The target was a DUF3455 domain-containing protein from Burkholderiales.

Target sequence: MRSRFPKRPMLPAAAACVALAFCASSARADDSAGLAPPQPATPVLSTTAAGIQVYTCDYGAGHKLAWVFQHPEAMLFDAGGTLVVRHGTGPSWEAPDGSRITGKKLAEAPSARPGSIPQLLLAATPATTDAKATAGTLAGVRFVQRLDTAGGMPPEAACSTEHAIGRFPYFARYVFLK

Starting antibody Fv, with VH and VL each numbered sequentially: VH: QVQLQESGPGLVKPSETLSLTCTVSGFSISRYDLHWVRQAPGKGLEWLGVIFSSGSTDYNTPFTSRLTISVDTSKNQFSLKLSSVTAADTAVYYCARADGVLIDHWGQGTLVTVSS VL: EIVLTQSPDFQSVTPKEKVTITCRASQSIGTGLHWYQQKPDQSPKLLIKHASTLVSGIPSRFSGSGSGTDFTLTINSLEAEDAATYYCQQSYSFPRTFGQGTKLEIK

Structure prediction before any mutation:
Amino acid sequence: MRSRFPKRPMLPAAAACVALAFCASSARADDSAGLAPPQPATPVLSTTAAGIQVYTCDYGAGHKLAWVFQHPEAMLFDAGGTLVVRHGTGPSWEAPDGSRITGKKLAEAPSARPGSIPQLLLAATPATTDAKATAGTLAGVRFVQRLDTAGGMPPEAACSTEHAIGRFPYFARYVFLK
Amino acid sequence: QVQLQESGPGLVKPSETLSLTCTVSGFSISRYDLHWVRQAPGKGLEWLGVIFSSGSTDYNTPFTSRLTISVDTSKNQFSLKLSSVTAADTAVYYCARADGVLIDHWGQGTLVTVSS
Amino acid sequence: EIVLTQSPDFQSVTPKEKVTITCRASQSIGTGLHWYQQKPDQSPKLLIKHASTLVSGIPSRFSGSGSGTDFTLTINSLEAEDAATYYCQQSYSFPRTFGQGTKLEIK
């Protein structure tokens, strides 16, 4: 008889889906790191990002060669793994429906991971006058949080080749709030 | 117990550089955004700038060419330099800590007089 | 930049009276407004955060209200120790800005 109790995990997948939904909602609660919006706001999109921080080797403050930050380049995915936002210069965020916002930093907090770019709170404004962009996924977003950051920092050693491009991988969680 | 204390010369000559240090205790400066605010005698509060936990800065528009805010994490200190001062820069200077967007603790303040 | 305009600039008040100080923002700032008390020769002290949240340790006679552009600080029964200058401050954007201040004196 090798009866076996074949089963049990009747709910692991369902529980995982529910956990992901609650994780998305609790992303706002992670503002215990001091990155709560300056007013009540509701998360409308929570994403995981894979990308790079782009630097160039230029003379910085003090007239020494250093990695000077230029812009991010990242793809942001929803819980199902769908690309839902592209992140770039500005900083800017753009959804496939053409809605687009830019951000201005309001506050920082250190990453829990050493040697990583900080966590951020940003104020968001619309970045386009296209009517579709004002009605799309990112329309009405007032704040963006960059949380759970990993990587993205240049090496501590100074760069030595003027105009060299440094591309440093990073991961983060981006939460968009109205 | 969170404490901030400003220090530096109380008298600075016109055209020279005003230099102040804020020494903190009860927290690590690498964990918070740090602000400078000033108050001319008998006047209101004027925000000068911030240094974020990452070391990047943002300065109030009238000061962008003259103001430098920096940190020394090994001493748990941050500092202000304001170049090319005039009598209009006479004020009490405060250092302050922010938790996120909220300025929650202030130093005692130090008066700096710009005079010949 | 966001301008905060307080009213009145100055008020001479009698103990135990209700005092109302207003702050008007030049654009909507949601609830991103905070109130500070500064007693003579002292540094500012945070009283009210996020428009209406009383900071721990601040007497319950202080309250804040408003959102958007119009904000109010209320002292429901003035005590002599409340003689001070009061400032509103916005955290909605950079540069951070303060109102010009409201000075309260005791009659």

All structures here were modelled, and the effects on binding were predicted from those models rather than measured.

The first design carried VH R31F, and honestly, in the prediction it looked like a big step backward. The arginine, in CDR-H1, had rested against target P110. An aromatic ring often sits well on proline, yet with phenylalanine the Fv could not be placed reliably, so there were no new contacts to explain the loss. The starting Fv remained the template, meaning the best design so far and the one receiving the next edit.

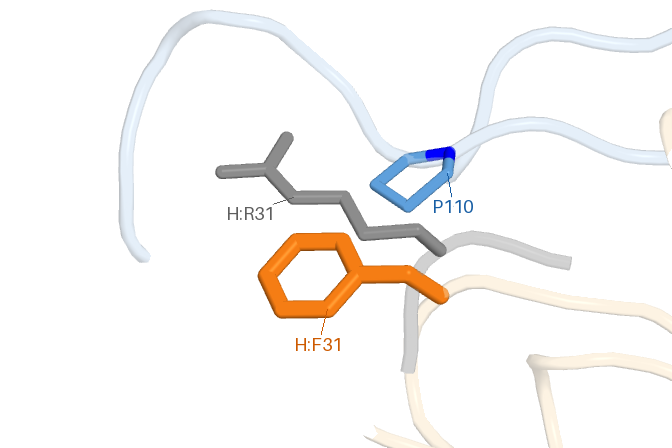
VH R31F beside target P110, with the old side chain in gray, the new one in orange and the target in blue. Throughout, dashed lines are the polar contacts of just the one model drawn; the description keeps to bonds found in a majority of the models.

The binder was next changed by VH S53T, and what followed was a large gain in predicted binding. This CDR-H2 serine had hydrogen-bonded to target E108 through both its backbone and its hydroxyl. Threonine kept those bonds and also pressed against the glutamate. Its extra methyl group probably tightened the fit without costing any of the polar chemistry. This design became the template.

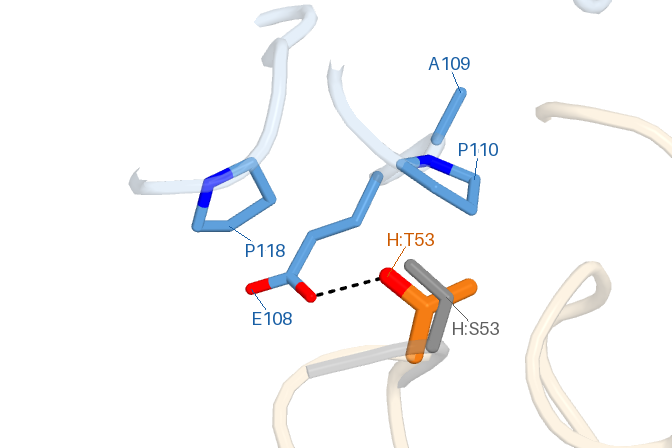
VH S53T with target E108, A109, P110 and P118.

Against the target, the VL G32D variant was predicted to perform far worse than the template. The glycine, in CDR-L1, had made a main-chain hydrogen bond with the backbone of target P38, whereas the aspartate gave no trustworthy binding mode. With the backbones that close, there may have been little room for a side chain, especially a charged one that prefers water. The glycine stayed.

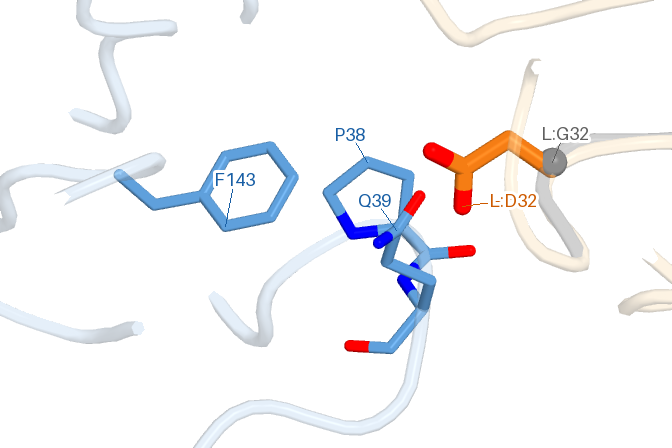
VL G32D laid onto the earlier design's pose, near target P38, Q39 and F143.

With the template as the baseline, VH D99P left predicted affinity about where it was. The CDR-H3 aspartate had only grazed target A33 and G34, and proline just brushed G34. Elsewhere, VH T53 reached target P110, while new hydrogen bonds joined VL T31 to target Q39 and VL H50 to target P38. In exchange, VL G30, T31 and G32 lost their respective contacts with target Q39, P40 and P38. The trades apparently cancelled, and the edit was not carried forward.

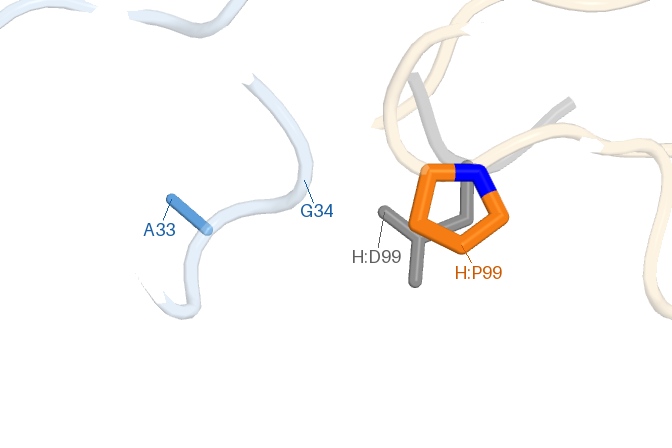
VH D99P next to target A33 and G34.

The VH F52N mutant frankly looked like a major setback in the model. In CDR-H2, the phenylalanine had lain against target K105 and E108, whose side chains offer hydrocarbon stems beneath their charged tips. With asparagine, no convincing complex emerged. A small polar amide presumably could not cover that strand as the ring had, and the template was unchanged.

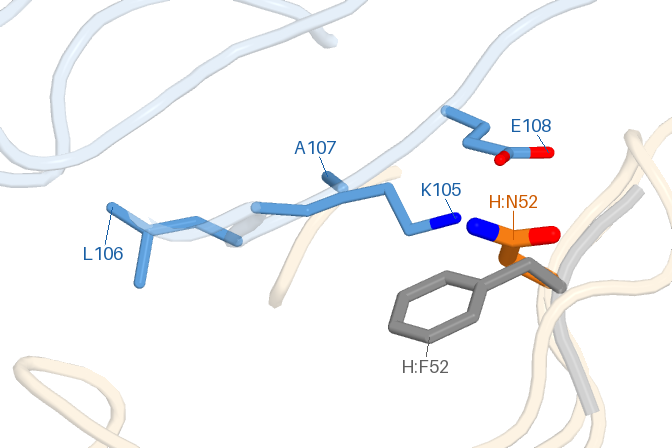
VH F52N superimposed on the earlier design's pose, along target K105, L106, A107 and E108.

The binder was then altered by VL G30L, and the computed result was greatly enhanced binding. The CDR-L1 glycine had offered only a backbone hydrogen bond to target Q39. Leucine instead nestled among target P38, Q39, R142 and F143. Its neighbour VL T31 left target P40 to lie against Q39 and hydrogen-bond with that residue's backbone, while VL G32 gave up its bond to target P38. The likely benefit was a nonpolar side chain covering the proline and phenylalanine rings, perhaps helped by the rearranged loop contacts. This became the new template.

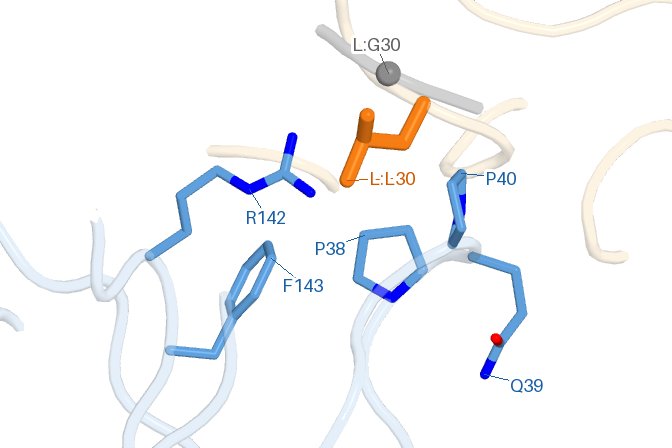
VL G30L among target P38, Q39, P40, R142 and F143.

Modelled against the target, the VH D33H variant fared much worse than the template. The CDR-H1 aspartate had touched target E108 and hydrogen-bonded to its backbone, despite bringing like charges together. Histidine removed that pairing of charges but left the Fv without a dependable pose. The compact hydrogen-bond acceptor may have been worth more than the repulsion cost, or the imidazole may simply have been too bulky. The aspartate was retained.

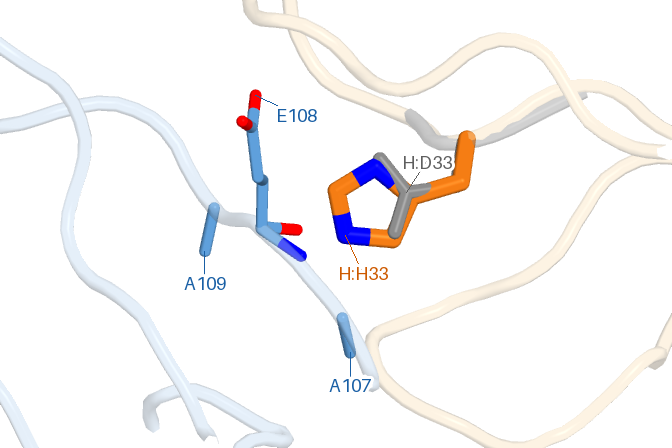
VH D33H placed on the earlier design's pose, with target A107, E108 and A109.

Relative to the template, VH V101I raised predicted affinity. The CDR-H3 valine had been making only glancing contact with target G34, L106, A107 and L121. Isoleucine, longer by one carbon, settled against target P38. It seemed to supply the reach needed for firmer nonpolar packing while keeping the same branching near the backbone. The edit joined the template.

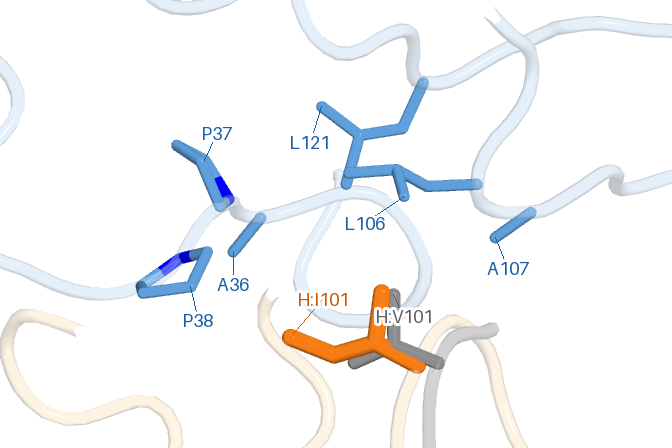
VH V101I with target P38, L106, A107 and L121.

Next came VL Y92N, which honestly looked like a long step backward for predicted binding. The CDR-L3 tyrosine had leaned on target P38 and F143, the patch it shared with VL L30. Asparagine merely skimmed target P38, Q39 and L106. VL L30 also came off target P38, VL T31 lost its main-chain bond to target Q39, and a salt bridge between VH D58 and target K104 disappeared. New contacts from VH T53, VH S54 and VL T31 did not compensate. The ring probably both covered the patch and helped seat its neighbours, and it stayed in the template.

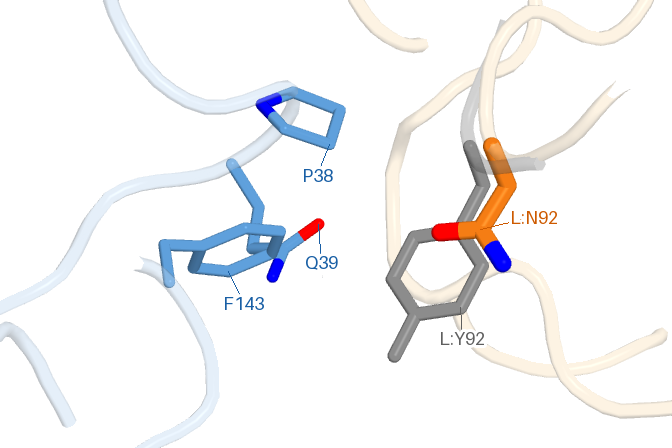
VL Y92N facing target P38, Q39 and F143.

Another design changed the binder by VL F94R, and severe impairment of predicted binding followed. This CDR-L3 phenylalanine had made a hydrophobic contact with target L106. The arginine version found no well-defined position on the target. Setting a charged guanidinium against leucine would plausibly cost hydration and return little, and the edit was dropped.

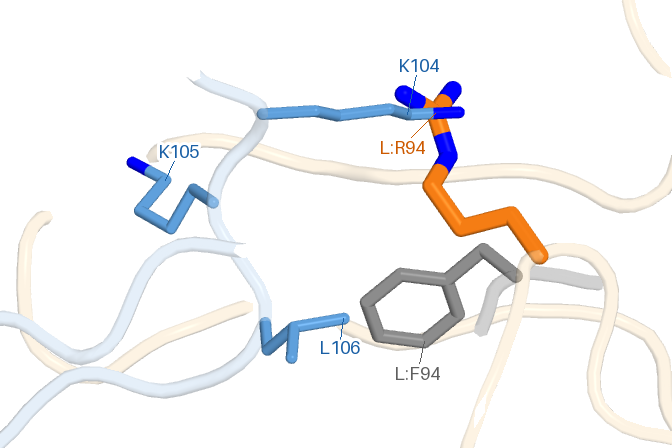
VL F94R overlaid on the earlier design's pose, beside target K104, K105 and L106.

Against the target, the VH S54Y variant was computed to perform far below the template. The CDR-H2 serine had bonded to target E108 through backbone and side chain alike. Tyrosine kept only the backbone bond, although it reached target P110, I117, P118 and M153 and hydrogen-bonded to the backbone of target S116. Farther off, VH D58 lost its salt bridge, and CDR-L1 traded some of its hold on target P38 and Q39 for hydrogen bonds to the P38 backbone. The added surface apparently could not repay the loss of a short, well-placed hydroxyl and the disturbance elsewhere. Serine was kept.

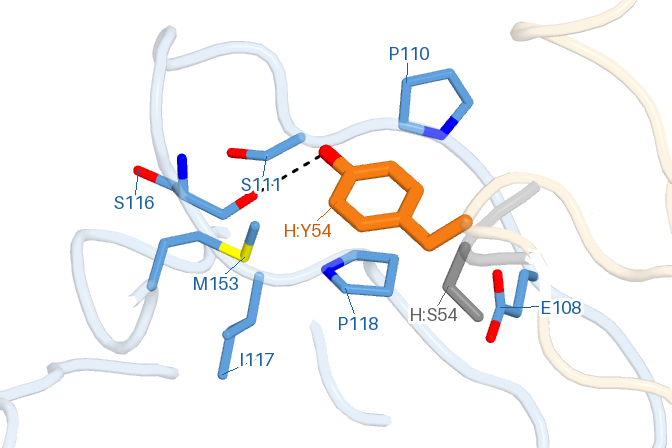
VH S54Y with target E108, P110, S116, I117, P118 and M153.

Taking the template as the baseline, VH F52K sharply lowered expected affinity. The phenylalanine had spanned target K105, A107 and E108. Lysine formed a salt bridge, but with target E73 and in a different pose, so it was no addition to the existing interface. Together with the asparagine result, this suggested that the strand needed a broad nonpolar face here, despite its charged residues. The template stood.

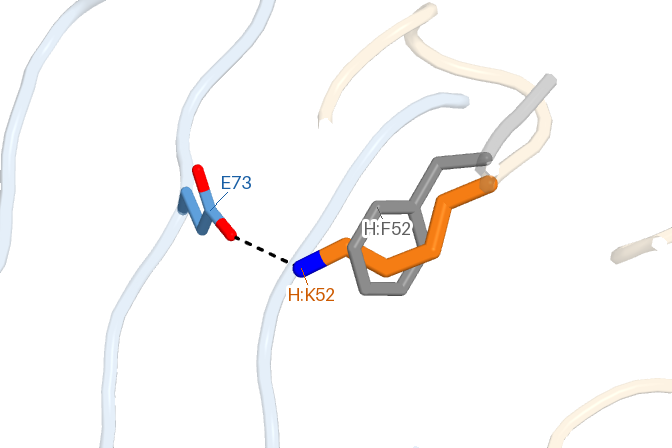
VH F52K and target E73, with the old binder laid onto the new pose.

The VH S54F mutant, to be frank, looked like a large loss in the prediction. Where serine had held target E108, phenylalanine made no consistent contact at all. The Fv shifted, and VL Y92 parted from target P38. Both aromatic replacements had now given up the side-chain bond to the glutamate, which pointed to a need for something small and polar. This edit was also set aside.

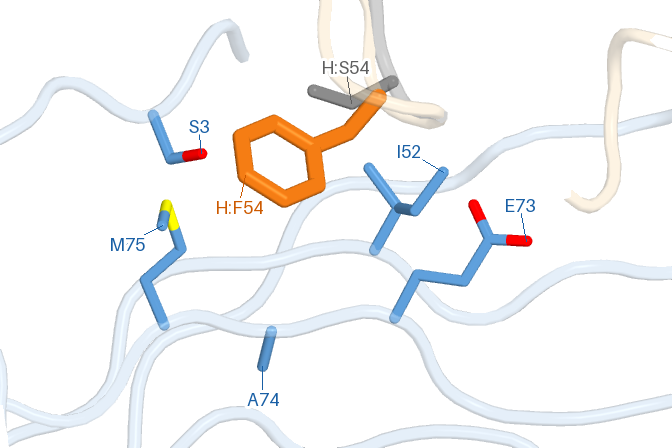
VH S54F with target S3, I52, E73, A74 and M75, the old binder superimposed on the new pose.

The binder was changed by VH R31W, and predicted binding fell steeply. Tryptophan lay against target P110 just as arginine had, so the contacts did not explain the drop. Since phenylalanine had also fared badly, arginine's charge or flexibility may have mattered. It remained in place.

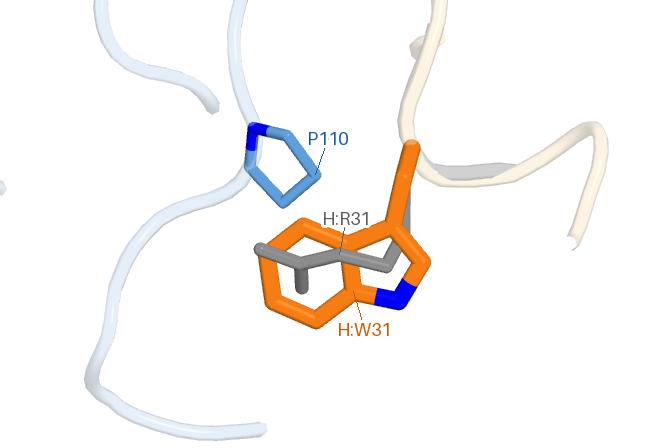
VH R31W alongside target P110.

The best design overall combined VH S53T, VL G30L and VH V101I. It had a confidently modelled interface and was predicted to bind far better than the starting Fv.

Final sequence: VH: QVQLQESGPGLVKPSETLSLTCTVSGFSISRYDLHWVRQAPGKGLEWLGVIFTSGSTDYNTPFTSRLTISVDTSKNQFSLKLSSVTAADTAVYYCARADGILIDHWGQGTLVTVSS VL: EIVLTQSPDFQSVTPKEKVTITCRASQSILTGLHWYQQKPDQSPKLLIKHASTLVSGIPSRFSGSGSGTDFTLTINSLEAEDAATYYCQQSYSFPRTFGQGTKLEIK

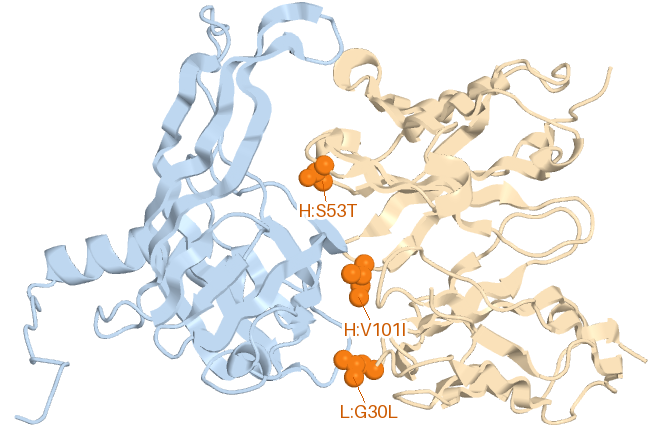
The whole final complex, with the target in pale blue, the binder in pale orange and the side chains from VH S53T, VH V101I and VL G30L as orange spheres.

The predictions favored a binder that held two neighbouring parts of this target. Along target K104 to P110, they preferred small hydrogen-bonding residues around E108, namely VH D33, T53 and S54, with aromatic faces from VH F52 over the strand and VL F94 on target L106. VH R31 was best left beside target P110. VH S56, VH D58 and VL R96 added polar contacts to target K105, K104 and the L106 backbone respectively, though no edit tested them. Around target P38 and F143, the preference was for nonpolar packing from VL L30, VL Y92 and VH I101, with VL T31 bonding to the backbone of target Q39.

The models argued against aromatics at VH 31 or 54, histidine at VH 33, aspartate at VL 32, and polar or charged substitutes for the rings at VH 52, VL 92 and VL 94. What they rewarded was modest aliphatic bulk added where it could meet the target, with the hydrogen bonds to target E108 left intact.